# Fitting a helical minibinder to a TetR C-terminal domain

A binder at this site had to cover aromatic and aliphatic side chains spread across several helices while also accommodating the acidic and basic groups around them. The target was a Bacillota protein annotated as a transcriptional regulator with a Firmicutes-type TetR C-terminal domain, and the binder was an 83-residue minibinder that met it with two helices.

Target sequence: MIWWSGHVWKTAKKALRDKKTYDTWQEGFAQIFEAVLENKPFIMNVYHSVRREKIESFLYKLTYQLIADVVEEKCSRDHLPETDKQFIADFYKYGFVGIMLDWIDRGMKEDYQKIVDLLAVTLHGNIANSIRNFEQVKEKM

Starting binder: SNGGNSPDDQARRKRLKELLVYLKKNRPMFIRKAKETIDAIKKTKDKKEKKRLKRLLKIYVDFADVAGVMIAEIKIELKRLDQ

Structure prediction before any mutation:
Amino acid sequence: MIWWSGHVWKTAKKALRDKKTYDTWQEGFAQIFEAVLENKPFIMNVYHSVRREKIESFLYKLTYQLIADVVEEKCSRDHLPETDKQFIADFYKYGFVGIMLDWIDRGMKEDYQKIVDLLAVTLHGNIANSIRNFEQVKEKM
Amino acid sequence: SNGGNSPDDQARRKRLKELLVYLKKNRPMFIRKAKETIDAIKKTKDKKEKKRLKRLLKIYVDFADVAGVMIAEIKIELKRLDQ
Repeated sequence: MIWWSGHVWKTAKKALRDKKTYDTWQEGFAQIFEAVLENKPFIMNVYHSVRREKIESFLYKLTYQLIADVVEEKCSRDHLPETDKQFIADFYKYGFVGIMLDWIDRGMKEDYQKIVDLLAVTLHGNIANSIRNFEQVKEKM
Repeated sequence: SNGGNSPDDQARRKRLKELLVYLKKNRPMFIRKAKETIDAIKKTKDKKEKKRLKRLLKIYVDFADVAGVMIAEIKIELKRLDQ
């Protein structure tokens, strides 16, 4: 994709560094990418079989838990209902897994660390803002 | 024709046998990696590293489980094709 030029990559890394962002989901998501890549022949054999849903389910479970942990850490108040936190994590997991499935579908050729960095740029502050929006709605009733 | 002996069925049978051999090699490897990760978790006191290792353990357990399910399903399909 033209959108993944070296210029975009450099800009993404600079923005992350300047904001002092350290989002633990980045390390966890990179770990999932790494495990998939290290086991590429196994993953590709399952993914291109009639059992593709096994890979998808595995990725959704891991990614959901990763994001749910981030949502829990970012909650300013413990009184947000579990269903709200779950909905936020559910919403974001689809984007994360969709991007990872596209990477798998293209043969895992792209450097996955670039993908994680672009996700960080795309989502800058968005998870925290989603939580704030839910808190604001509850304060208004 | 003979059920299960068409050119498509023969190609499918060959592919399933190759995949079965491959999965039978990989499943023990994932189980071994899971056991090694359990041992690493027992030795690790750092909370962040323990969390990372628990995620890795879940990955290897799931890979082993996927391989196990696929092995069972392939064996059933190969029996069906032989009938």

All structures and outcomes here were computed rather than measured, with each variant judged by scoring the interface of its predicted complex. Every round mutated the best design so far and was compared with it.

## The face of helix 2

Round 1 changed R to Y at position 55 and L to F at position 56. Binder R55 had rested against target G28 and Q31, hydrogen bonding to the latter, while L56 only grazed that glutamine. The result was a large predicted loss. The binder shifted, with Y55 spreading over target T21, Y22, G28, Q31 and I32, and F56 reaching target E34 and A35. Both hydrogen bonds to Q31, from binder R55 and the R52 backbone, disappeared, so the rings may have found new surface at the expense of a better polar fit.

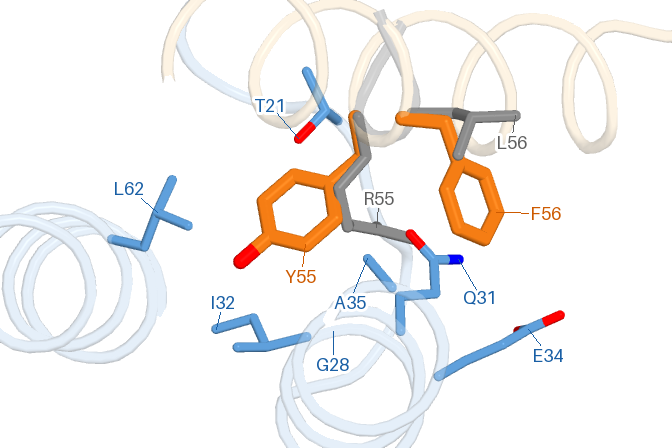
R to Y at 55 and L to F at 56 near target Q31, E34 and A35, with the old binder laid onto the new pose, old side chains gray, new ones orange and target residues blue. Only one of the repeated predictions is pictured each time, with dashes for its possible hydrogen bonds; only those that persist from model to model count as bonds in the text.

Round 2 changed F to S at position 63 and A to L at position 67. Binder F63 had sat among target N39, F42, I43 and F58, and A67 had touched target F42. This variant was predicted to bind far worse. The serine scarcely reached F58, the leucine stayed on F42, and the pose moved. Extra bulk a turn away probably could not replace the ring.

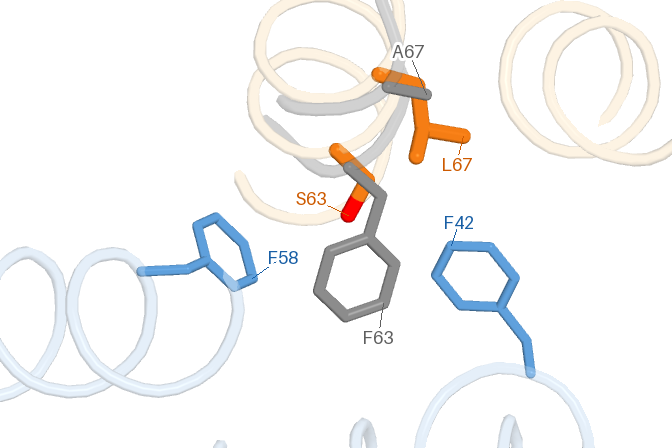
F to S at 63 and A to L at 67 beside target F42 and F58, with the old binder overlaid on the new pose.

Round 3 changed K to Y at position 51 and V to I at position 66. The lysine had formed a salt bridge with target D69, and the valine had touched target F42, V46 and K54. The pair gave a large predicted gain and was carried forward. In an adjusted pose, binder Y51 lay against target T21, Y22 and D23 and hydrogen bonded to target D69. Binder I66 kept the valine's partners, perhaps filling the space between them more completely. Either mutation could have been responsible.

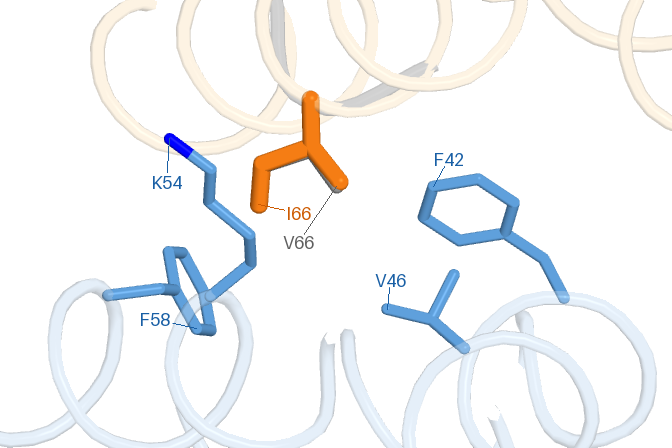
V to I at 66 among target F42, V46, K54 and F58, with the old binder overlaid on the new pose.

## Around target F42 and F58

Round 4 changed Y to F at position 22 and F to I at position 63. Binder Y22 had touched target P41, F42 and N45 and hydrogen bonded to the F42 backbone, while F63 still met target N39, F42, I43 and F58. The pair was predicted to be harmless, but was not kept. Binder F22 retained the packing without the hydrogen bond, and I63 still touched both target phenylalanines, which apparently sufficed.

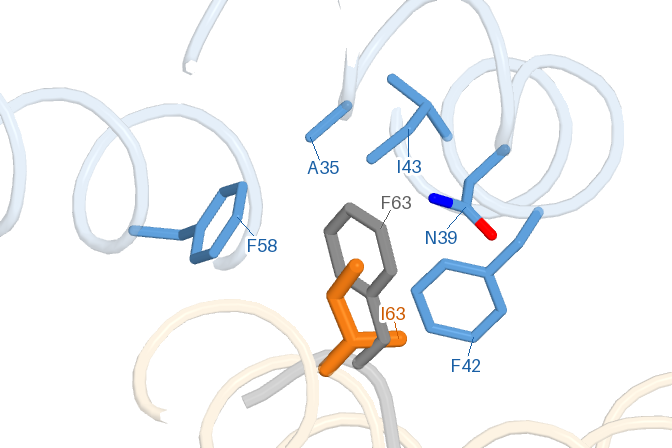
F to I at 63, facing target N39, F42, I43 and F58.

Round 5 combined I to V at position 59 with F to I at position 63. Binder I59 had contacted target A35, F58 and L62, next to the patch under F63. The design was far inferior by the score. The valine no longer reached target L62, I63 lacked the contact with target I43, and the binder moved. Since I63 had been tolerated in round 4, the likely cause was the shorter residue at 59, alone or through trimming two neighbors at once.

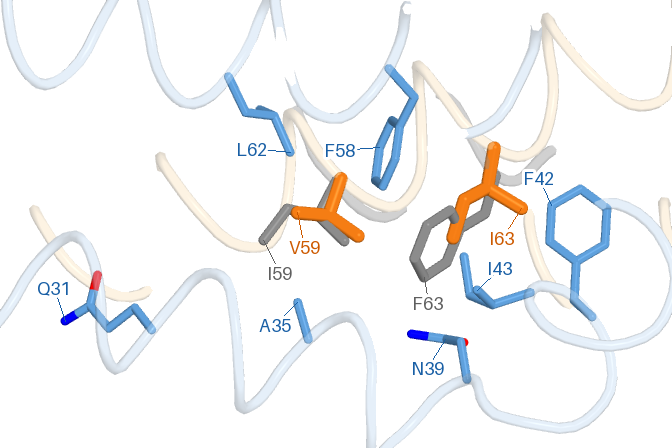
I to V at 59 and F to I at 63, with target A35, F42, F58 and L62.

Round 6 changed K to F at position 54 and F to A at position 63. The lysine had no stable target partner, whereas the phenylalanine had bridged target F42 and F58. A large predicted loss followed. Binder F54 found target W9 and A12 in a shifted pose, but A63 touched only target F58. As with serine, a small residue at 63 probably left the hydrophobic patch underfilled.

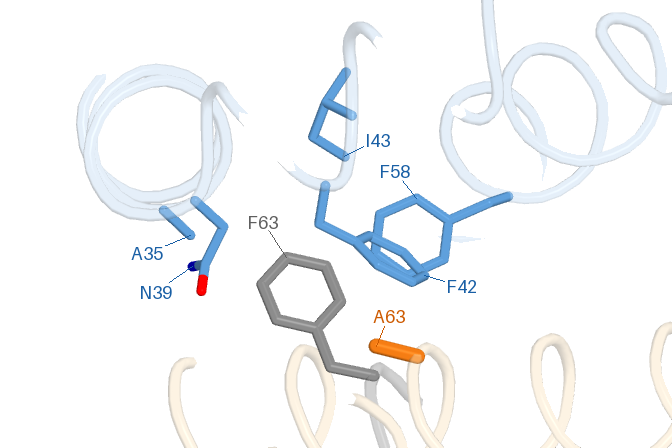
F to A at 63 amid target A35, N39, F42, I43 and F58.

## Helix 1 and its partner helix

Round 7 changed I to V at position 31 and L to M at position 57, where neither old residue had consistently touched the target. Predicted binding was essentially unchanged, and the mutations were not retained. The new side chains also stayed out of the interface, which probably explains their lack of effect.

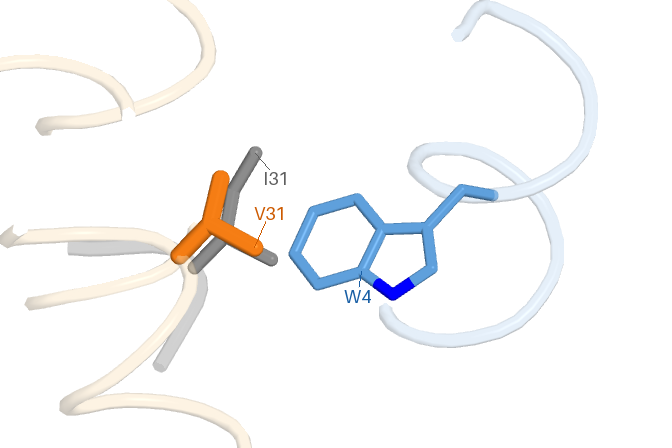
I to V at 31, shown with target W4.

Round 8 changed F to G at position 30 and I to L at position 38. Binder F30 had leaned on target N39 and F42, while I38 had no regular partner. The variant was predicted to bind much worse. Glycine lost the ring's contacts, and the leucine met target T11 and A12 as the pose changed. Uncovering target F42 may have been costly, and glycine can also loosen a helix.

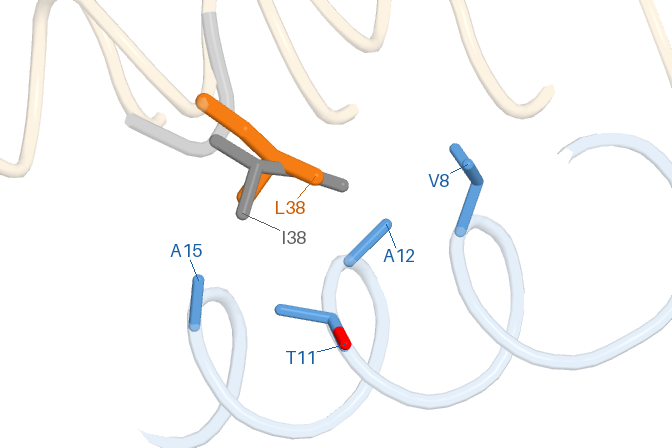
I to L at 38 near target V8, T11, A12 and A15.

Round 9 changed R to V at position 27 and I to K at position 66. The arginine had made no lasting contact, while the isoleucine had nestled against target F42, V46 and K54. Together these were predicted to be very harmful. Binder V27 remained out of contact, K66 touched only target K54, and the pose shifted. A positive charge probably suited neither the nonpolar patch nor the neighboring lysine.

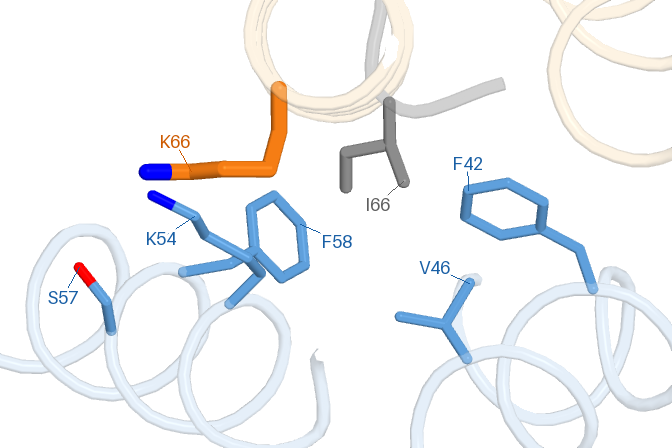
I to K at 66, with target F42, V46, K54 and F58.

## Helix 2 and the charged margins

Round 10 changed K to Q at position 58 and E to D at position 73. The lysine had lain on target L62, and the glutamate had paired with target R51. This brought a predicted gain, and both mutations entered the best design so far. Binder Q58 kept the L62 contact, D73 packed against R51 while preserving the salt bridge, and binder V69 now reached target R51 and K54. The shorter acid may have drawn the helix closer, and glutamine may have eased repulsion near target K61, but their effects were not separated.

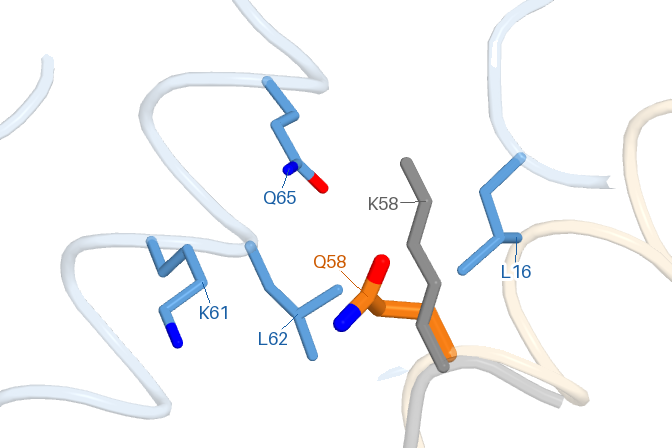
K to Q at 58 beside target K61, L62 and Q65.

Round 11 changed Y to K at position 51 and V to I at position 69. The tyrosine had touched target Y22 and D23 and hydrogen bonded to target D69, while the valine had met target R51 and K54. The score hardly moved, so neither was adopted. In a shifted pose, binder K51 formed a salt bridge with target E73, possibly offsetting the lost ring, and I69 kept the valine's partners.

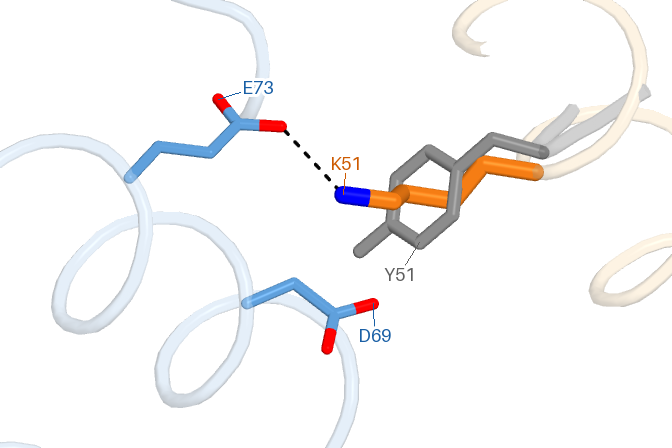
Y to K at 51 near target D69 and E73, with the old binder overlaid on the new pose.

Round 12 changed D to N at position 62 and D to E at position 73. Binder D62 had touched target F58, and D73 had both packed and paired with target R51. The variant was inferior by the score. Both replacements preserved those contacts, but binder V69 lost target R51 and K54, and binder M70 lost target S49. This fitted the idea that aspartate at 73 allowed a closer approach, although removing the charge at 62 may also have mattered.

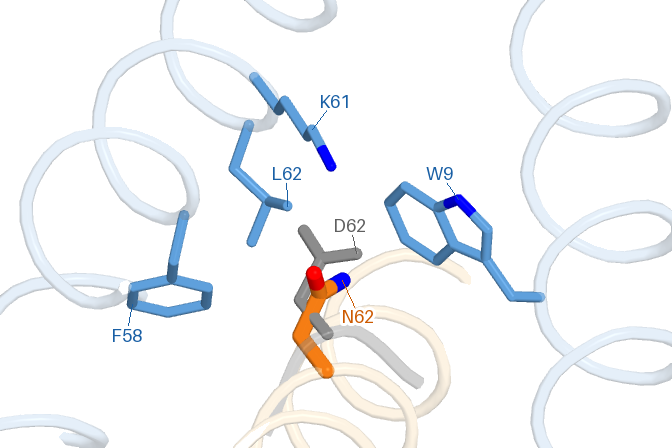
D to N at 62, with target W9, F58, K61 and L62.

Round 13 changed S to N at position 1 and R to K at position 52. The serine, in a loop, had no steady partner, and the arginine had hydrogen bonded through its backbone to target Q31. The pair was predicted to be neutral and was not kept. Binder N1 stayed free, while K52 retained the backbone bond and added a salt bridge to target E27, with no evident benefit.

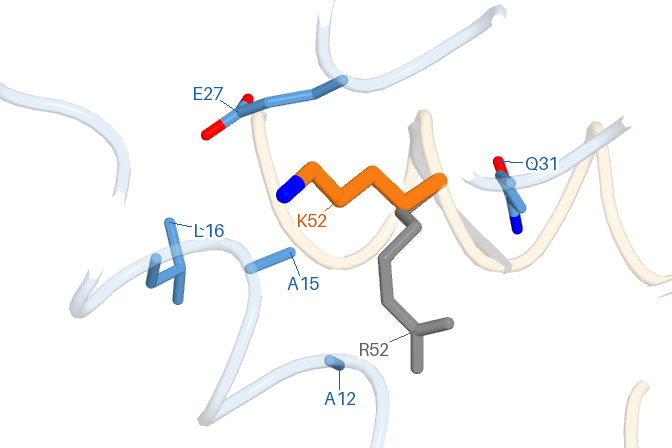
R to K at 52 near target E27 and Q31, with the old binder overlaid on the new pose.

Round 14 changed Q to E at position 10 and Y to K at position 51. The glutamine had been outside the interface, and the tyrosine had engaged target Y22, D23 and D69. There was no appreciable predicted gain or loss, and the best design so far stood. Binder E10 found no partner and K51 only brushed target D69, so the contacts did not explain the tolerance. With lysine twice accepted here, I66 became the likelier source of the gain in round 3.

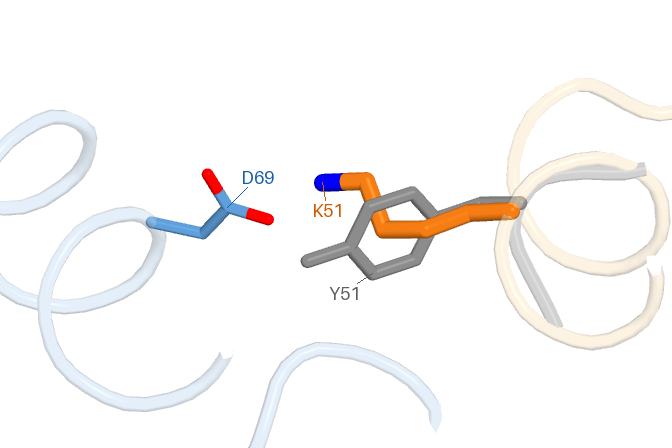
Y to K at 51 beside target D69, with the old binder overlaid on the new pose.

## Position 66 and the flanking contacts

Round 15 changed Y to F at position 22 and I to K at position 66. The tyrosine had touched target P41 and F42 and bonded to the F42 backbone, while the isoleucine had met target F42, V46 and K54. The predicted loss was large. Binder F22 kept its packing without the hydrogen bond, but K66 exchanged its predecessor's partners for target F58. Given rounds 4 and 9, the lysine was the more probable cause.

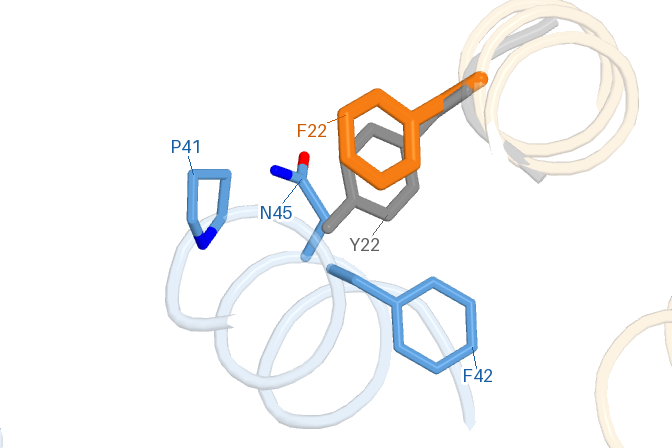
Y to F at 22 against target P41, F42 and N45, with the old binder overlaid on the new pose.

Round 16 changed L to W at position 57 and I to S at position 66. The leucine had lacked a regular partner, and the isoleucine had occupied the patch formed by target F42, V46 and K54. This design was predicted to bind worse. The pose moved, W57 made no stable contact, and S66 retained only target K54. Lost hydrophobic packing was the likely cost, perhaps softened by a new salt bridge from binder D65 to that lysine.

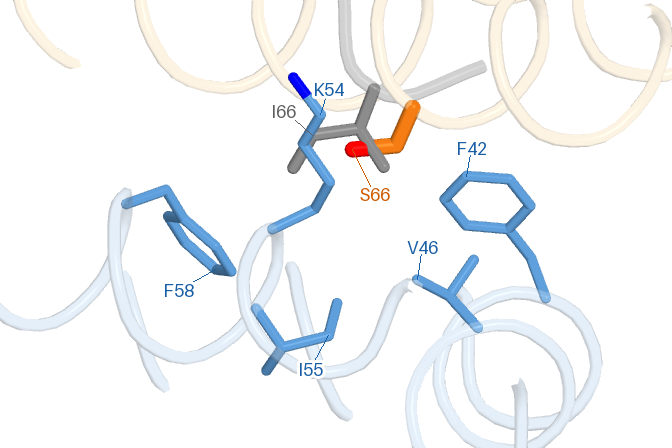
I to S at 66 among target F42, V46, K54 and F58.

Round 17 changed K to M at position 48 and D to P at position 73. Binder K48 had touched target Y22 and D23 and paired with target E27, while D73 had paired with target R51. The combination was predicted to be harmful. Methionine held no steady contact and proline only skimmed R51, removing a salt bridge at each end of the interface. Either loss could have contributed, as could proline's tendency to distort a helix.

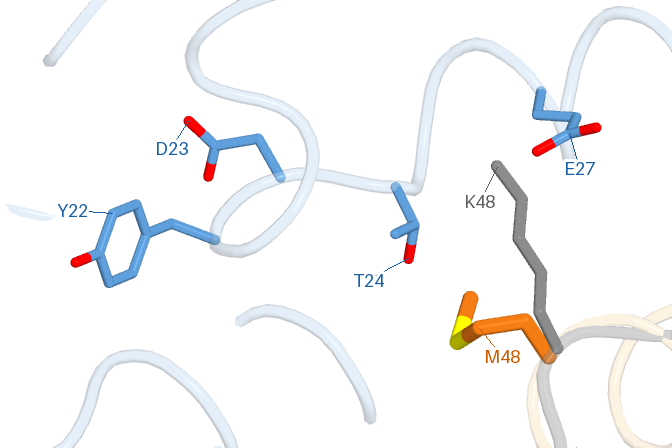
K to M at 48 near target Y22, D23, T24 and E27.

Round 18 changed Q to R at position 58 and D to S at position 65. The glutamine had rested on target L62, and the aspartate had no persistent contact. The variant was about level by the score and was not carried forward. Binder S65 remained free, and R58 kept the L62 contact despite lying close to the positive charge of target K61. That weakened the case for charge relief at 58 as the explanation of round 10.

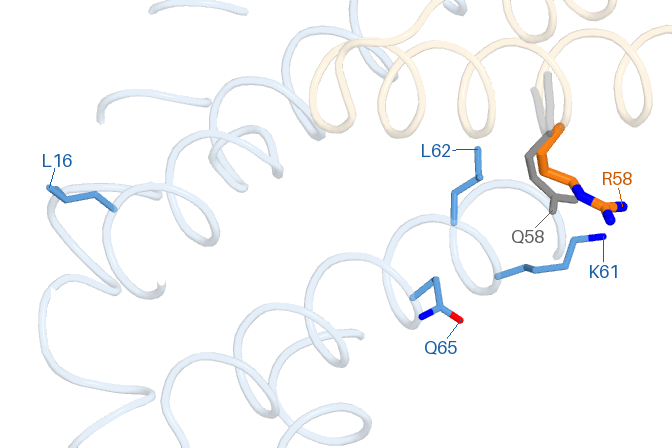
Q to R at 58 beside target K61, L62 and Q65.

Round 19 changed R to N at position 27 and I to Q at position 66. The arginine had no steady partner, whereas the isoleucine had contacted target F42, V46 and K54. The outcome was a large predicted loss. Binder N27 stayed out of contact, and Q66 touched only target F58 in a shifted pose. Since glutamine is neutral, the shared difficulty at 66 was probably polarity and poor packing more than charge alone.

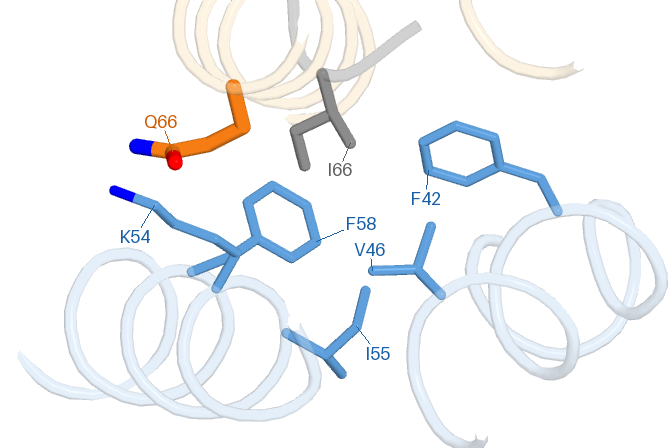
I to Q at 66, with target F42, V46, K54 and F58.

## The whole interface

The best design overall came from round 10. It carried K to Y at position 51, K to Q at position 58, V to I at position 66 and E to D at position 73. Its interface was modelled with confidence, and it was predicted to bind far better than the start.

Its sequence: SNGGNSPDDQARRKRLKELLVYLKKNRPMFIRKAKETIDAIKKTKDKKEKYRLKRLLQIYVDFADIAGVMIADIKIELKRLDQ

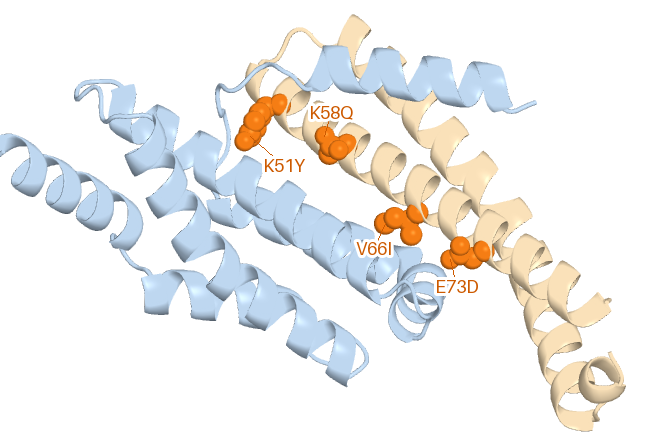
The whole final complex, with the target pale blue, the binder pale orange and side chains that differ from the start as orange spheres.

The predictions favored a hydrophobic stripe at binder positions 59, 63 and 66, laid across target A35, F42, V46, F58 and L62. That meant isoleucine at 59, a large nonpolar residue at 63 (phenylalanine, with isoleucine tolerated in one pairing), and isoleucine at 66. From helix 1, aromatic rings at 22 and 30 helped cover target F42, although the hydroxyl at 22 appeared dispensable.

Around that stripe, the favored designs kept lysine at 48 opposite target E27, arginine at 55 on target Q31, and an acid at 73, probably best as aspartate, against target R51. Positions 51, 52 and 58 accepted alternatives. Because mutations came in pairs, individual blame remains an inference, but the predictions argued against shrinking 59, small residues at 63, polar or charged residues at 66, paired aromatics at 55 and 56, and glycine or proline in place of helical contact residues.